# Editing a nanobody against an MJ1316 domain protein

The target is the MJ1316 RNA cyclic group end recognition domain-containing protein from *Aciduliprofundum*.

Target sequence: MVRKILNEYKWRQDRDFNLIEVHYIDRLSPRGYAILKGEDIEDMGDRFIFTKNGMIPYHRVIRILYDGKIIYEKTRGYHNKYSKKP

Starting nanobody, numbered sequentially along the chain: QVQLQESGGGLVQAGGSLRLSCAVSGSIAEIDETDWYRQAPGKQRELVASLLSDGITTYADSVKGRFTITRDNAKNTVYLQMNSLKPEDTAVYYCHAVLLTADSGPLFKQYWGQGTQVTVSS

Every structure and every effect on binding described here comes from calculation, not from measurement.

## 1. Positions 107 and 108

The first mutant has aspartate in place of Leu107 and isoleucine in place of Phe108, both in CDR3. Leu107 rests against target Asn53, Gly54 and Ile56. Phe108 pairs its backbone with target Met55 and packs against Met55, Pro57 and Arg60.

It ranks far below the starting design, which remains the incumbent. No reliable binding arrangement is predicted. A charge beside Ile56 and the loss of a broad aromatic ring could each disrupt this largely nonpolar contact.

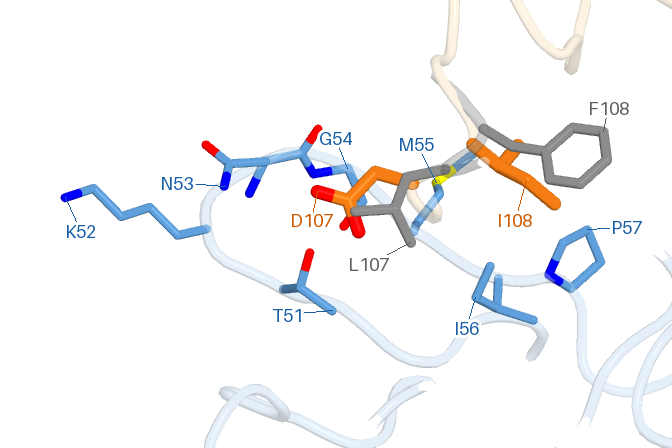
Asp107 and Ile108 laid onto the earlier pose near target Asn53 to Pro57, with old side chains gray, new ones orange and target residues blue. Here and below, any dashes link polar atoms that lie close in one sampled model; some don't hold up in repeat predictions, and the text doesn't count them.

## 2. Positions 100 and 109

CDR3 receives methionine in place of Leu100, which has no stable contact, and asparagine in place of Lys109, which grazes target Asn53 and Met55.

This mutant ranks far higher and becomes the incumbent. Met100 only brushes target Asp26 and Leu28, and Asn109 brushes Asn53, Gly54 and Met55. Binder Asp35 loses its salt bridge to target Arg47, and Pro106 its packing on Tyr24. These contacts do not explain the gain, although removing a positive charge may suit an arginine-rich site.

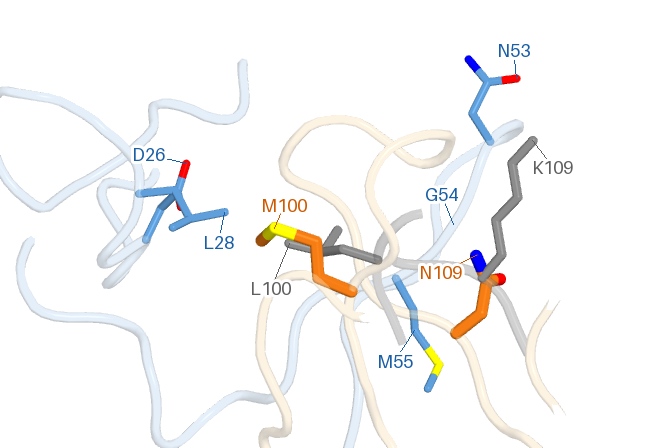
Met100 and Asn109 with target Asp26, Leu28 and Asn53 to Met55.

## 3. Positions 31, 54 and 106

Here the binder has valine in place of Ile31, leucine in place of Asp54 and valine in place of Pro106. Ile31 in CDR1 grazes target Arg60, Asp54 in CDR2 has no regular partner, and the Pro106 backbone hydrogen-bonds to target Tyr24.

The ranking falls steeply, and the complex cannot be modelled with confidence. Proline restricts its backbone, so losing it may loosen CDR3, but the other edits could also be responsible.

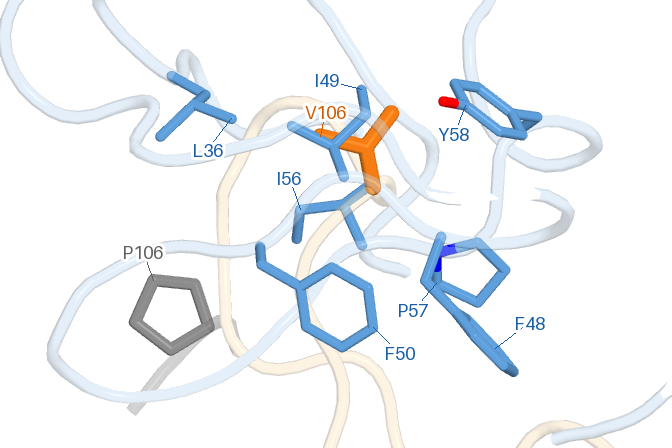
Val106 laid onto the earlier pose, with target residues including Phe48, Ile56 and Pro57.

## 4. Positions 29 and 96

The edits are tryptophan in place of Ala29, a CDR1 residue just touching target Leu28, and tyrosine in place of His96, which lies at the base of CDR3 without a lasting contact.

Ranking higher, this mutant takes over as the incumbent. Trp29 packs against Leu28 and Tyr96 hydrogen-bonds to target Arg47, while binder Glu30 stops packing on Arg27. Both larger rings reach the target, and either might supply the gain.

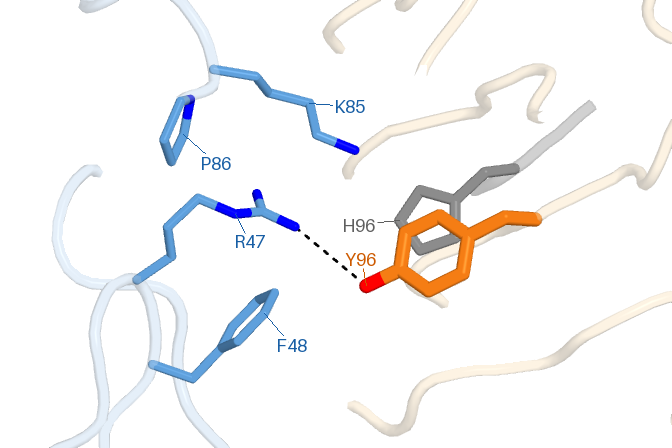
Tyr96 with target Arg47, Phe48, Lys85 and Pro86.

## 5. Positions 32 and 110

This mutant carries serine in place of Asp32 and glutamate in place of Gln110. Asp32 in CDR1 packs against target Pro57 and His59, hydrogen-bonds to His59 and forms a salt bridge with Arg60. Gln110 in CDR3 lies against target Met55.

It ranks far lower. Glu110 keeps the Met55 contact, but Ser32 merely skims Phe48 and Pro57. The binder shifts, losing its hydrogen bonds from Tyr96 and Pro106. A short, neutral serine probably cannot replace the carboxylate as an anchor.

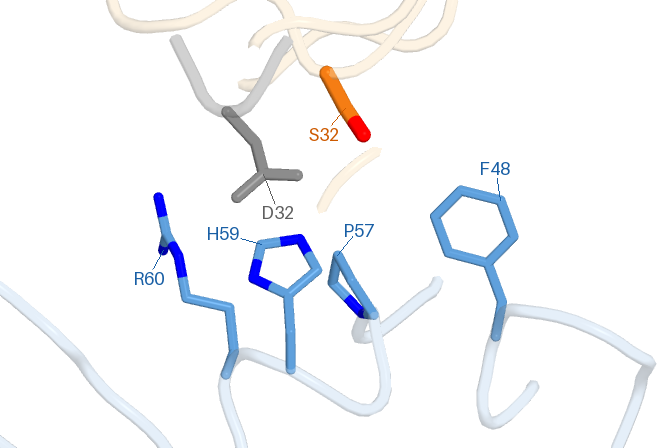
Ser32 with target Phe48, Pro57, His59 and Arg60.

## 6. Positions 32 and 106

Next come asparagine in place of Asp32, the partner of target His59 and Arg60, and glutamate in place of Pro106, whose backbone bonds to target Tyr24.

The mutant lands far below the incumbent, with no dependable pose. Asparagine keeps the shape of aspartate but cannot form a salt bridge, and glutamate may be repelled by nearby target Asp26. Either could account for the fall.

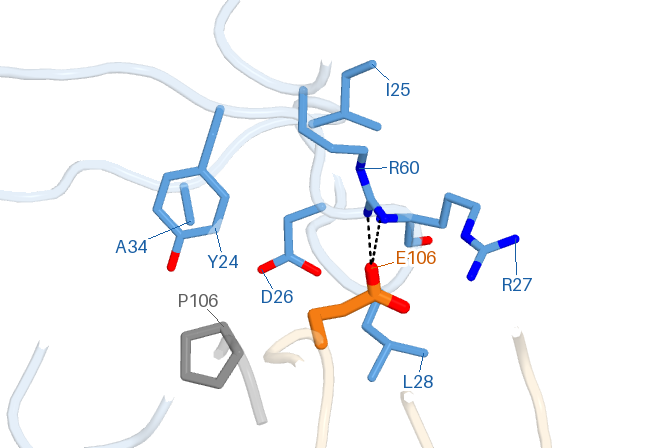
Glu106 with target Tyr24 to Leu28, Ala34 and Arg60.

## 7. Positions 58, 106 and 107

The binder takes aspartate in place of Thr58, leucine in place of Pro106 and aspartate in place of Leu107. Thr58 in CDR2 grazes target Lys84, Pro106 bonds to Tyr24, and Leu107 covers Asn53, Gly54 and Ile56.

A much lower ranking results, and the placement of the binder is uncertain. Both mutants containing Asp107 behave this way, which suggests that the site disfavors a charge, although neither isolates the edit.

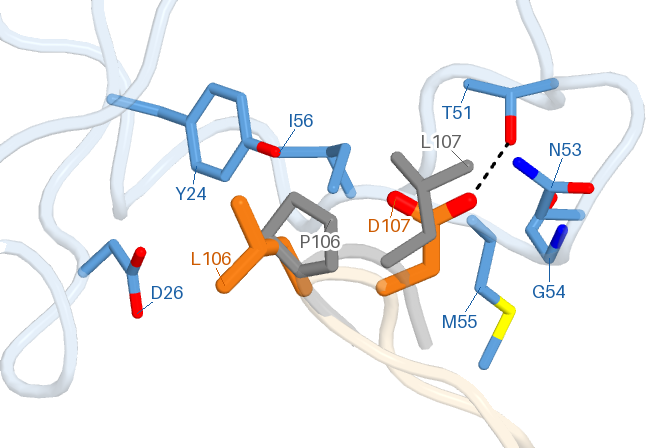
Leu106 and Asp107 with target Tyr24, Asp26, Thr51 and Asn53 to Ile56.

## 8. Positions 30, 35 and 108

This mutant combines glutamine in place of Glu30, tyrosine in place of Asp35 and tryptophan in place of Phe108. Glu30 in CDR1 bridges target Arg27 and Arg60 while lying near the like-charged Asp26. Asp35 now has no stable partner, and Phe108 sits against target Met55, Pro57 and Arg60.

It ranks far lower and yields no trustworthy complex. Two acids disappear opposite a basic surface, and tryptophan may be too bulky at 108, but the effects cannot be separated.

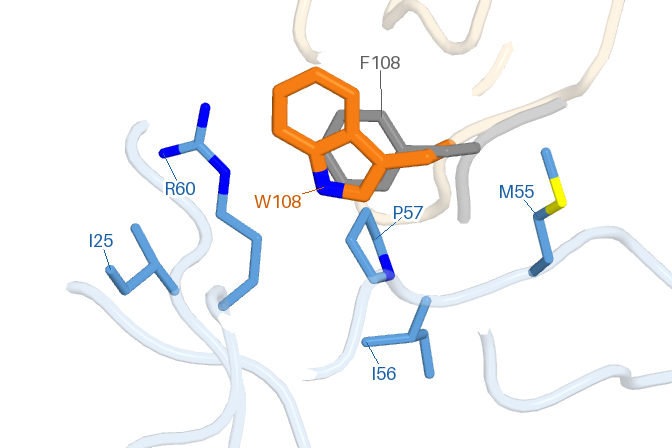
Trp108 with target Ile25, Met55 to Pro57 and Arg60.

## 9. Positions 96, 98 and 106

CDR3 receives threonine in place of Tyr96, isoleucine in place of Val98 and phenylalanine in place of Pro106. The old residues contact target Arg47, the Phe48 and Met55 pair, and Tyr24, respectively.

The ranking drops sharply. Phe106 keeps the backbone bond and adds packing on Asp26 and Leu28, but Thr96 loses Arg47, and both Ile98 and binder Gln110 lose Met55. Contacts gained at the loop tip apparently fail to offset losses near its base.

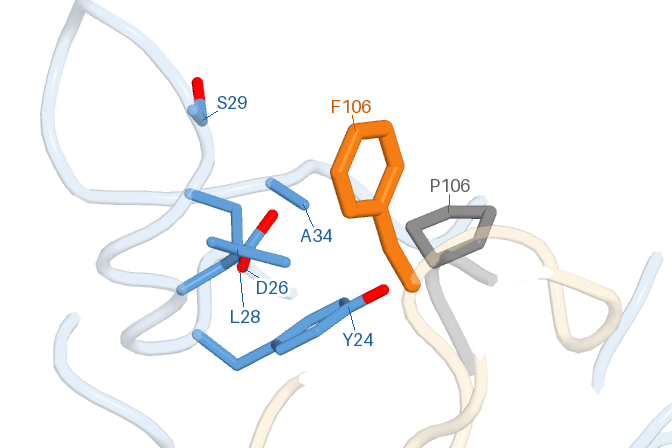
Phe106 with target Tyr24, Asp26, Leu28, Ser29 and Ala34.

## 10. Positions 29 and 56

The binder has serine in place of Trp29, which packs against target Leu28, and serine in place of Ile56, a CDR2 residue without steady contacts.

The mutant ranks about level with the incumbent, which is retained. Ser29 only grazes Leu28, Ser56 finds no partner, and Tyr96 loses its bond to target Arg47. Neither the tryptophan packing nor that bond seems essential.

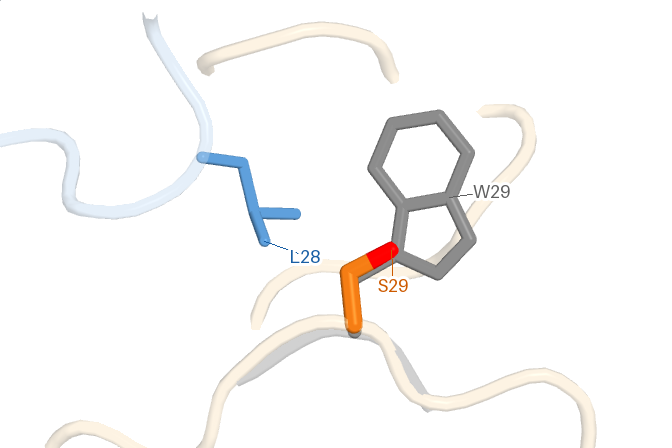
Ser29 with target Leu28.

## 11. Positions 30 and 56

The edits are leucine in place of Glu30, which bridges target Arg27 and Arg60, and threonine in place of the binder's noncontacting Ile56.

This mutant ranks lower. Leu30 packs against target Leu28, while Thr56 remains out of contact. The likeliest reading is that one nonpolar contact does not repay the loss of two salt bridges.

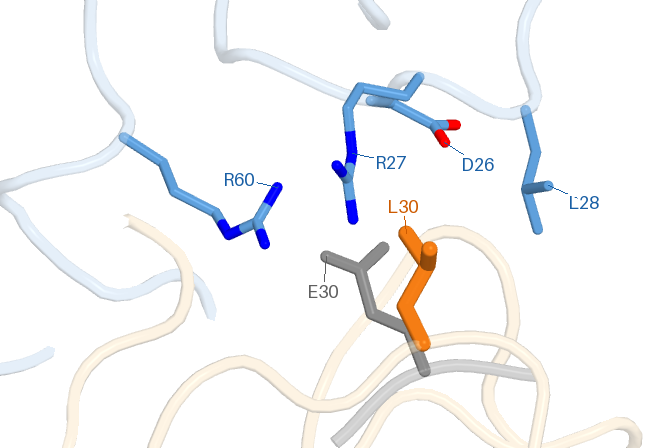
Leu30 with target Asp26, Arg27, Leu28 and Arg60.

## 12. Positions 56 and 96

Here the binder has arginine in place of Ile56, which has no regular partner, and histidine in place of Tyr96, which hydrogen-bonds to target Arg47.

The pair ranks far lower. Neither new residue holds a contact. Because mutant 10 loses the same bond at no evident cost, that loss is an incomplete explanation. The tyrosine ring may matter in itself, or the added positive charge may be unfavorable.

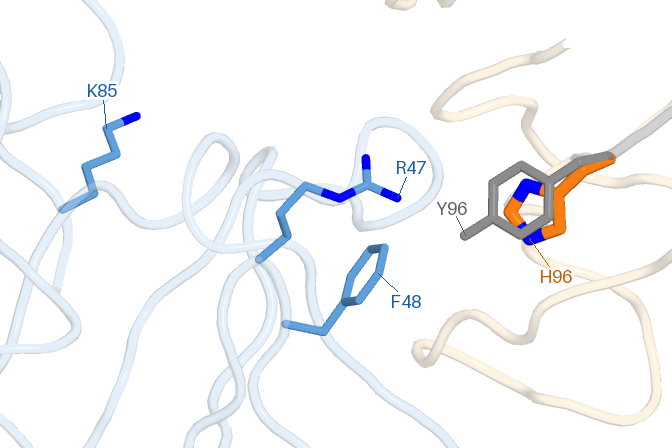
His96 with target Arg47, Phe48 and Lys85.

## 13. Positions 54, 58 and 109

This mutant has glutamine in place of Asp54, phenylalanine in place of Thr58 and leucine in place of Asn109. Asp54 has no stable contact, Thr58 brushes target Lys84, and Asn109 brushes target Asn53 to Met55.

It falls far short of the incumbent in rank, and no convincing pose emerges. Such light contacts offer no clear cause, though a change in loop shape or overall charge is possible.

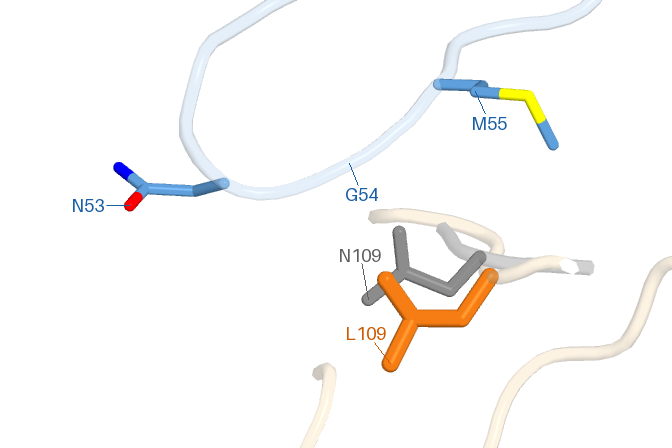
Leu109 with target Asn53, Gly54 and Met55.

## 14. Positions 29, 30 and 53

The binder takes serine in place of Trp29, leucine in place of Glu30 and aspartate in place of Ser53. Trp29 packs on target Leu28, Glu30 bridges Arg27 and Arg60, and Ser53 in CDR2 just reaches the same arginines.

The mutant ranks higher and is the new incumbent. Ser29 and Leu30 touch the target only lightly, while Asp53 forms salt bridges with both arginines. Since neither Ser29 nor Leu30 accompanies a gain in mutants 10 and 11, Asp53 is the probable source. It seems to take over the role of Glu30 without the close approach to target Asp26.

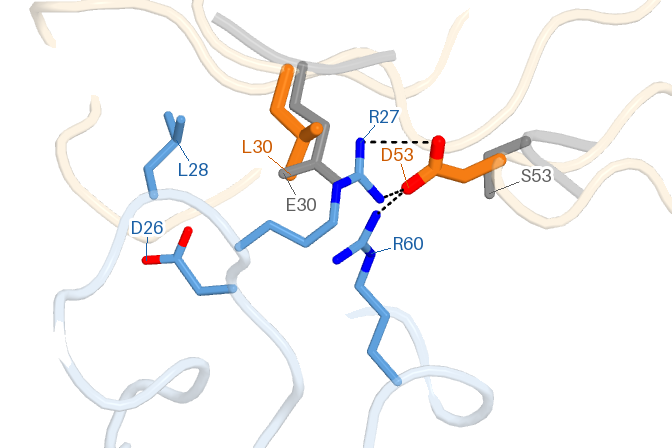
Leu30 and Asp53 with target Asp26, Arg27, Leu28 and Arg60.

## 15. Positions 32, 98 and 107

The edits are tyrosine in place of Asp32, isoleucine in place of Val98 and tyrosine in place of Leu107. Asp32 engages target Pro57, His59 and Arg60, Val98 meets Phe48 and Met55, and Leu107 covers Asn53, Gly54 and Ile56.

Together they rank lower. Tyr32 keeps the His59 bond and reaches Phe48, Ile98 retains both partners, and Tyr107 adds Thr51. However, the binder shifts, and the salt bridges from positions 32 and 53 disappear along with the Pro106 hydrogen bond. These losses probably outweigh the extra packing.

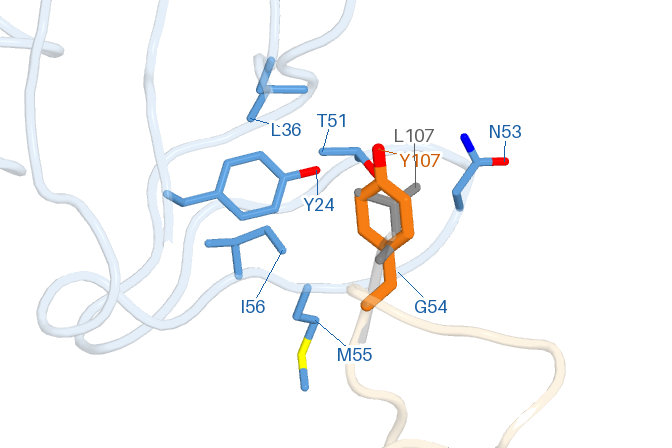
Tyr107 with target Tyr24, Leu36, Thr51 and Asn53 to Ile56.

## 16. Positions 33, 107 and 109

This mutant carries tyrosine in place of Glu33, phenylalanine in place of Leu107 and leucine in place of Asn109. Glu33 in CDR1 forms a salt bridge with target Arg47. Leu107 packs along the target's Asn53 to Ile56 segment, which Asn109 grazes.

Its rank is far lower. Tyr33 hydrogen-bonds to Arg47 and packs on it and Phe48, binder Asp35 regains its Arg47 bridge, Phe107 adds Thr51, and Leu109 still touches lightly. The contacts do not readily explain so large a fall, though losing the Glu33 charge or Asn109 may contribute.

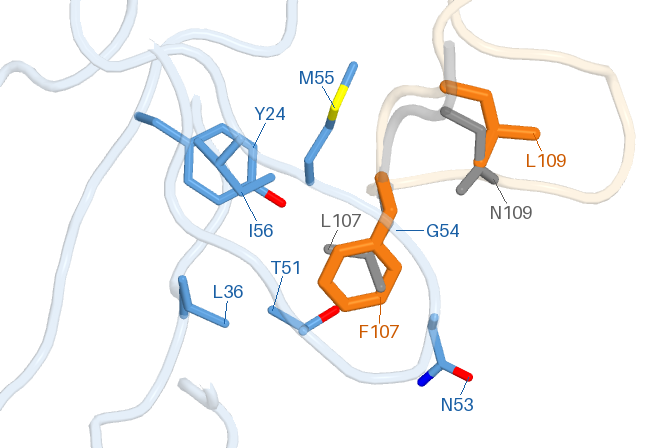
Phe107 and Leu109 with target Tyr24, Leu36, Thr51 and Asn53 to Ile56.

## 17. Positions 32 and 53

The binder has tyrosine in place of Asp32 and leucine in place of Asp53. Both aspartates pair with target Arg60, while Asp32 also engages Pro57 and His59, and Asp53 bridges Arg27.

The mutant ranks well below the incumbent, by a large margin. Tyr32 contacts Phe48, Pro57 and His59, but Leu53 finds no partner. The pose moves, costing Phe108 its packing on target Met55 and Pro106 its hydrogen bond. The two acids appear to help hold the binder in register.

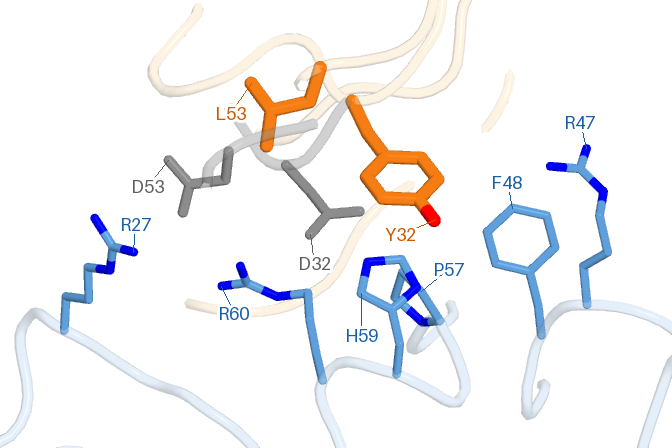
Tyr32 and Leu53 with target Arg27, Arg47, Phe48, Pro57, His59 and Arg60.

## 18. Positions 53 and 109

Here the edits are tyrosine in place of Asp53, which bridges target Arg27 and Arg60, and glycine in place of Asn109, which skims target Asn53 to Met55.

Once more the ranking is far lower. Tyr53 packs on His59 without replacing the salt bridges, and Gly109 only brushes Met55. Binder Gln110 gains target Phe48, while Asp32 loses Pro57. The missing charge is a likely cause, and glycine may also make CDR3 too flexible.

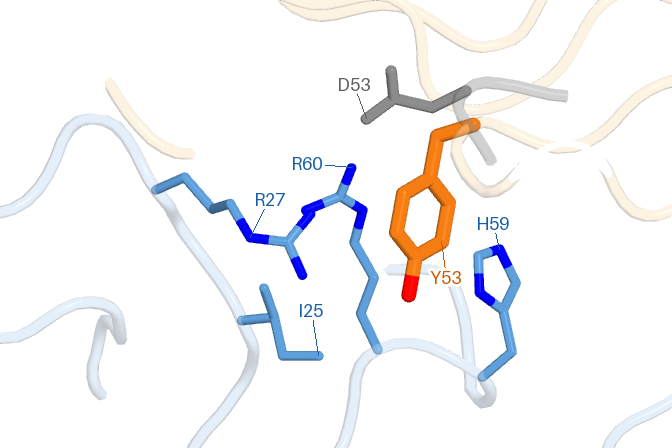
Tyr53 with target Ile25, Arg27, His59 and Arg60.

## 19. What the predictions favor

Mutant 14 is the best design overall, ranking far above the start with a confidently predicted interface. Relative to the starting nanobody it carries Ser29, Leu30, Asp53, Tyr96, Met100 and Asn109.

Final sequence: QVQLQESGGGLVQAGGSLRLSCAVSGSISLIDETDWYRQAPGKQRELVASLLDDGITTYADSVKGRFTITRDNAKNTVYLQMNSLKPEDTAVYYCYAVLMTADSGPLFNQYWGQGTQVTVSS

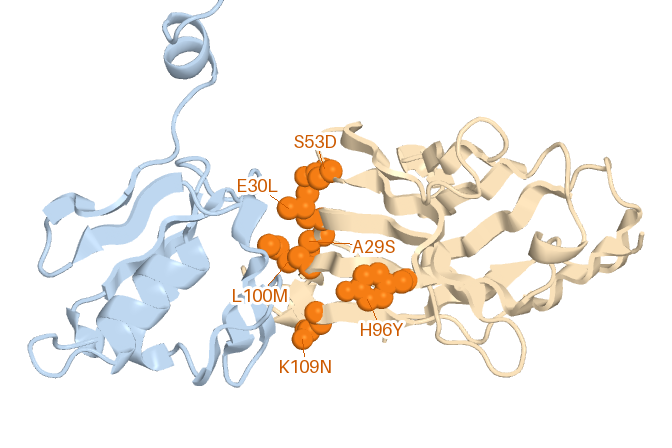
The final complex, with the target pale blue, the binder pale orange and side chains that differ from the start as orange spheres.

The predictions favor acidic side chains opposite the target's basic residues: Asp32 at His59 and Arg60, Glu33 at Arg47, and Asp53 between Arg27 and Arg60. Binder Glu30 appears dispensable once Asp53 serves that arginine pair.

Beside these charges, the modelled interface relies on a closely fitted CDR3. Nonpolar Val98, Leu107 and Phe108 cover target Phe48 and Met55 to Pro57, with Gln110 also resting on Met55. The backbones of Phe108 and Pro106 hydrogen-bond to target Met55 and Tyr24, respectively. Tyr96, Met100 and Asn109 are worth retaining, although their individual contributions are unresolved, while position 29 accepts a small or a large residue.

Because the edits come in combinations, the cautions are inferences. The predictions argue against replacing Pro106 or Phe108, placing an acid at 107, adding positive charge, and trading the salt bridges at 32, 33 and 53 for extra packing.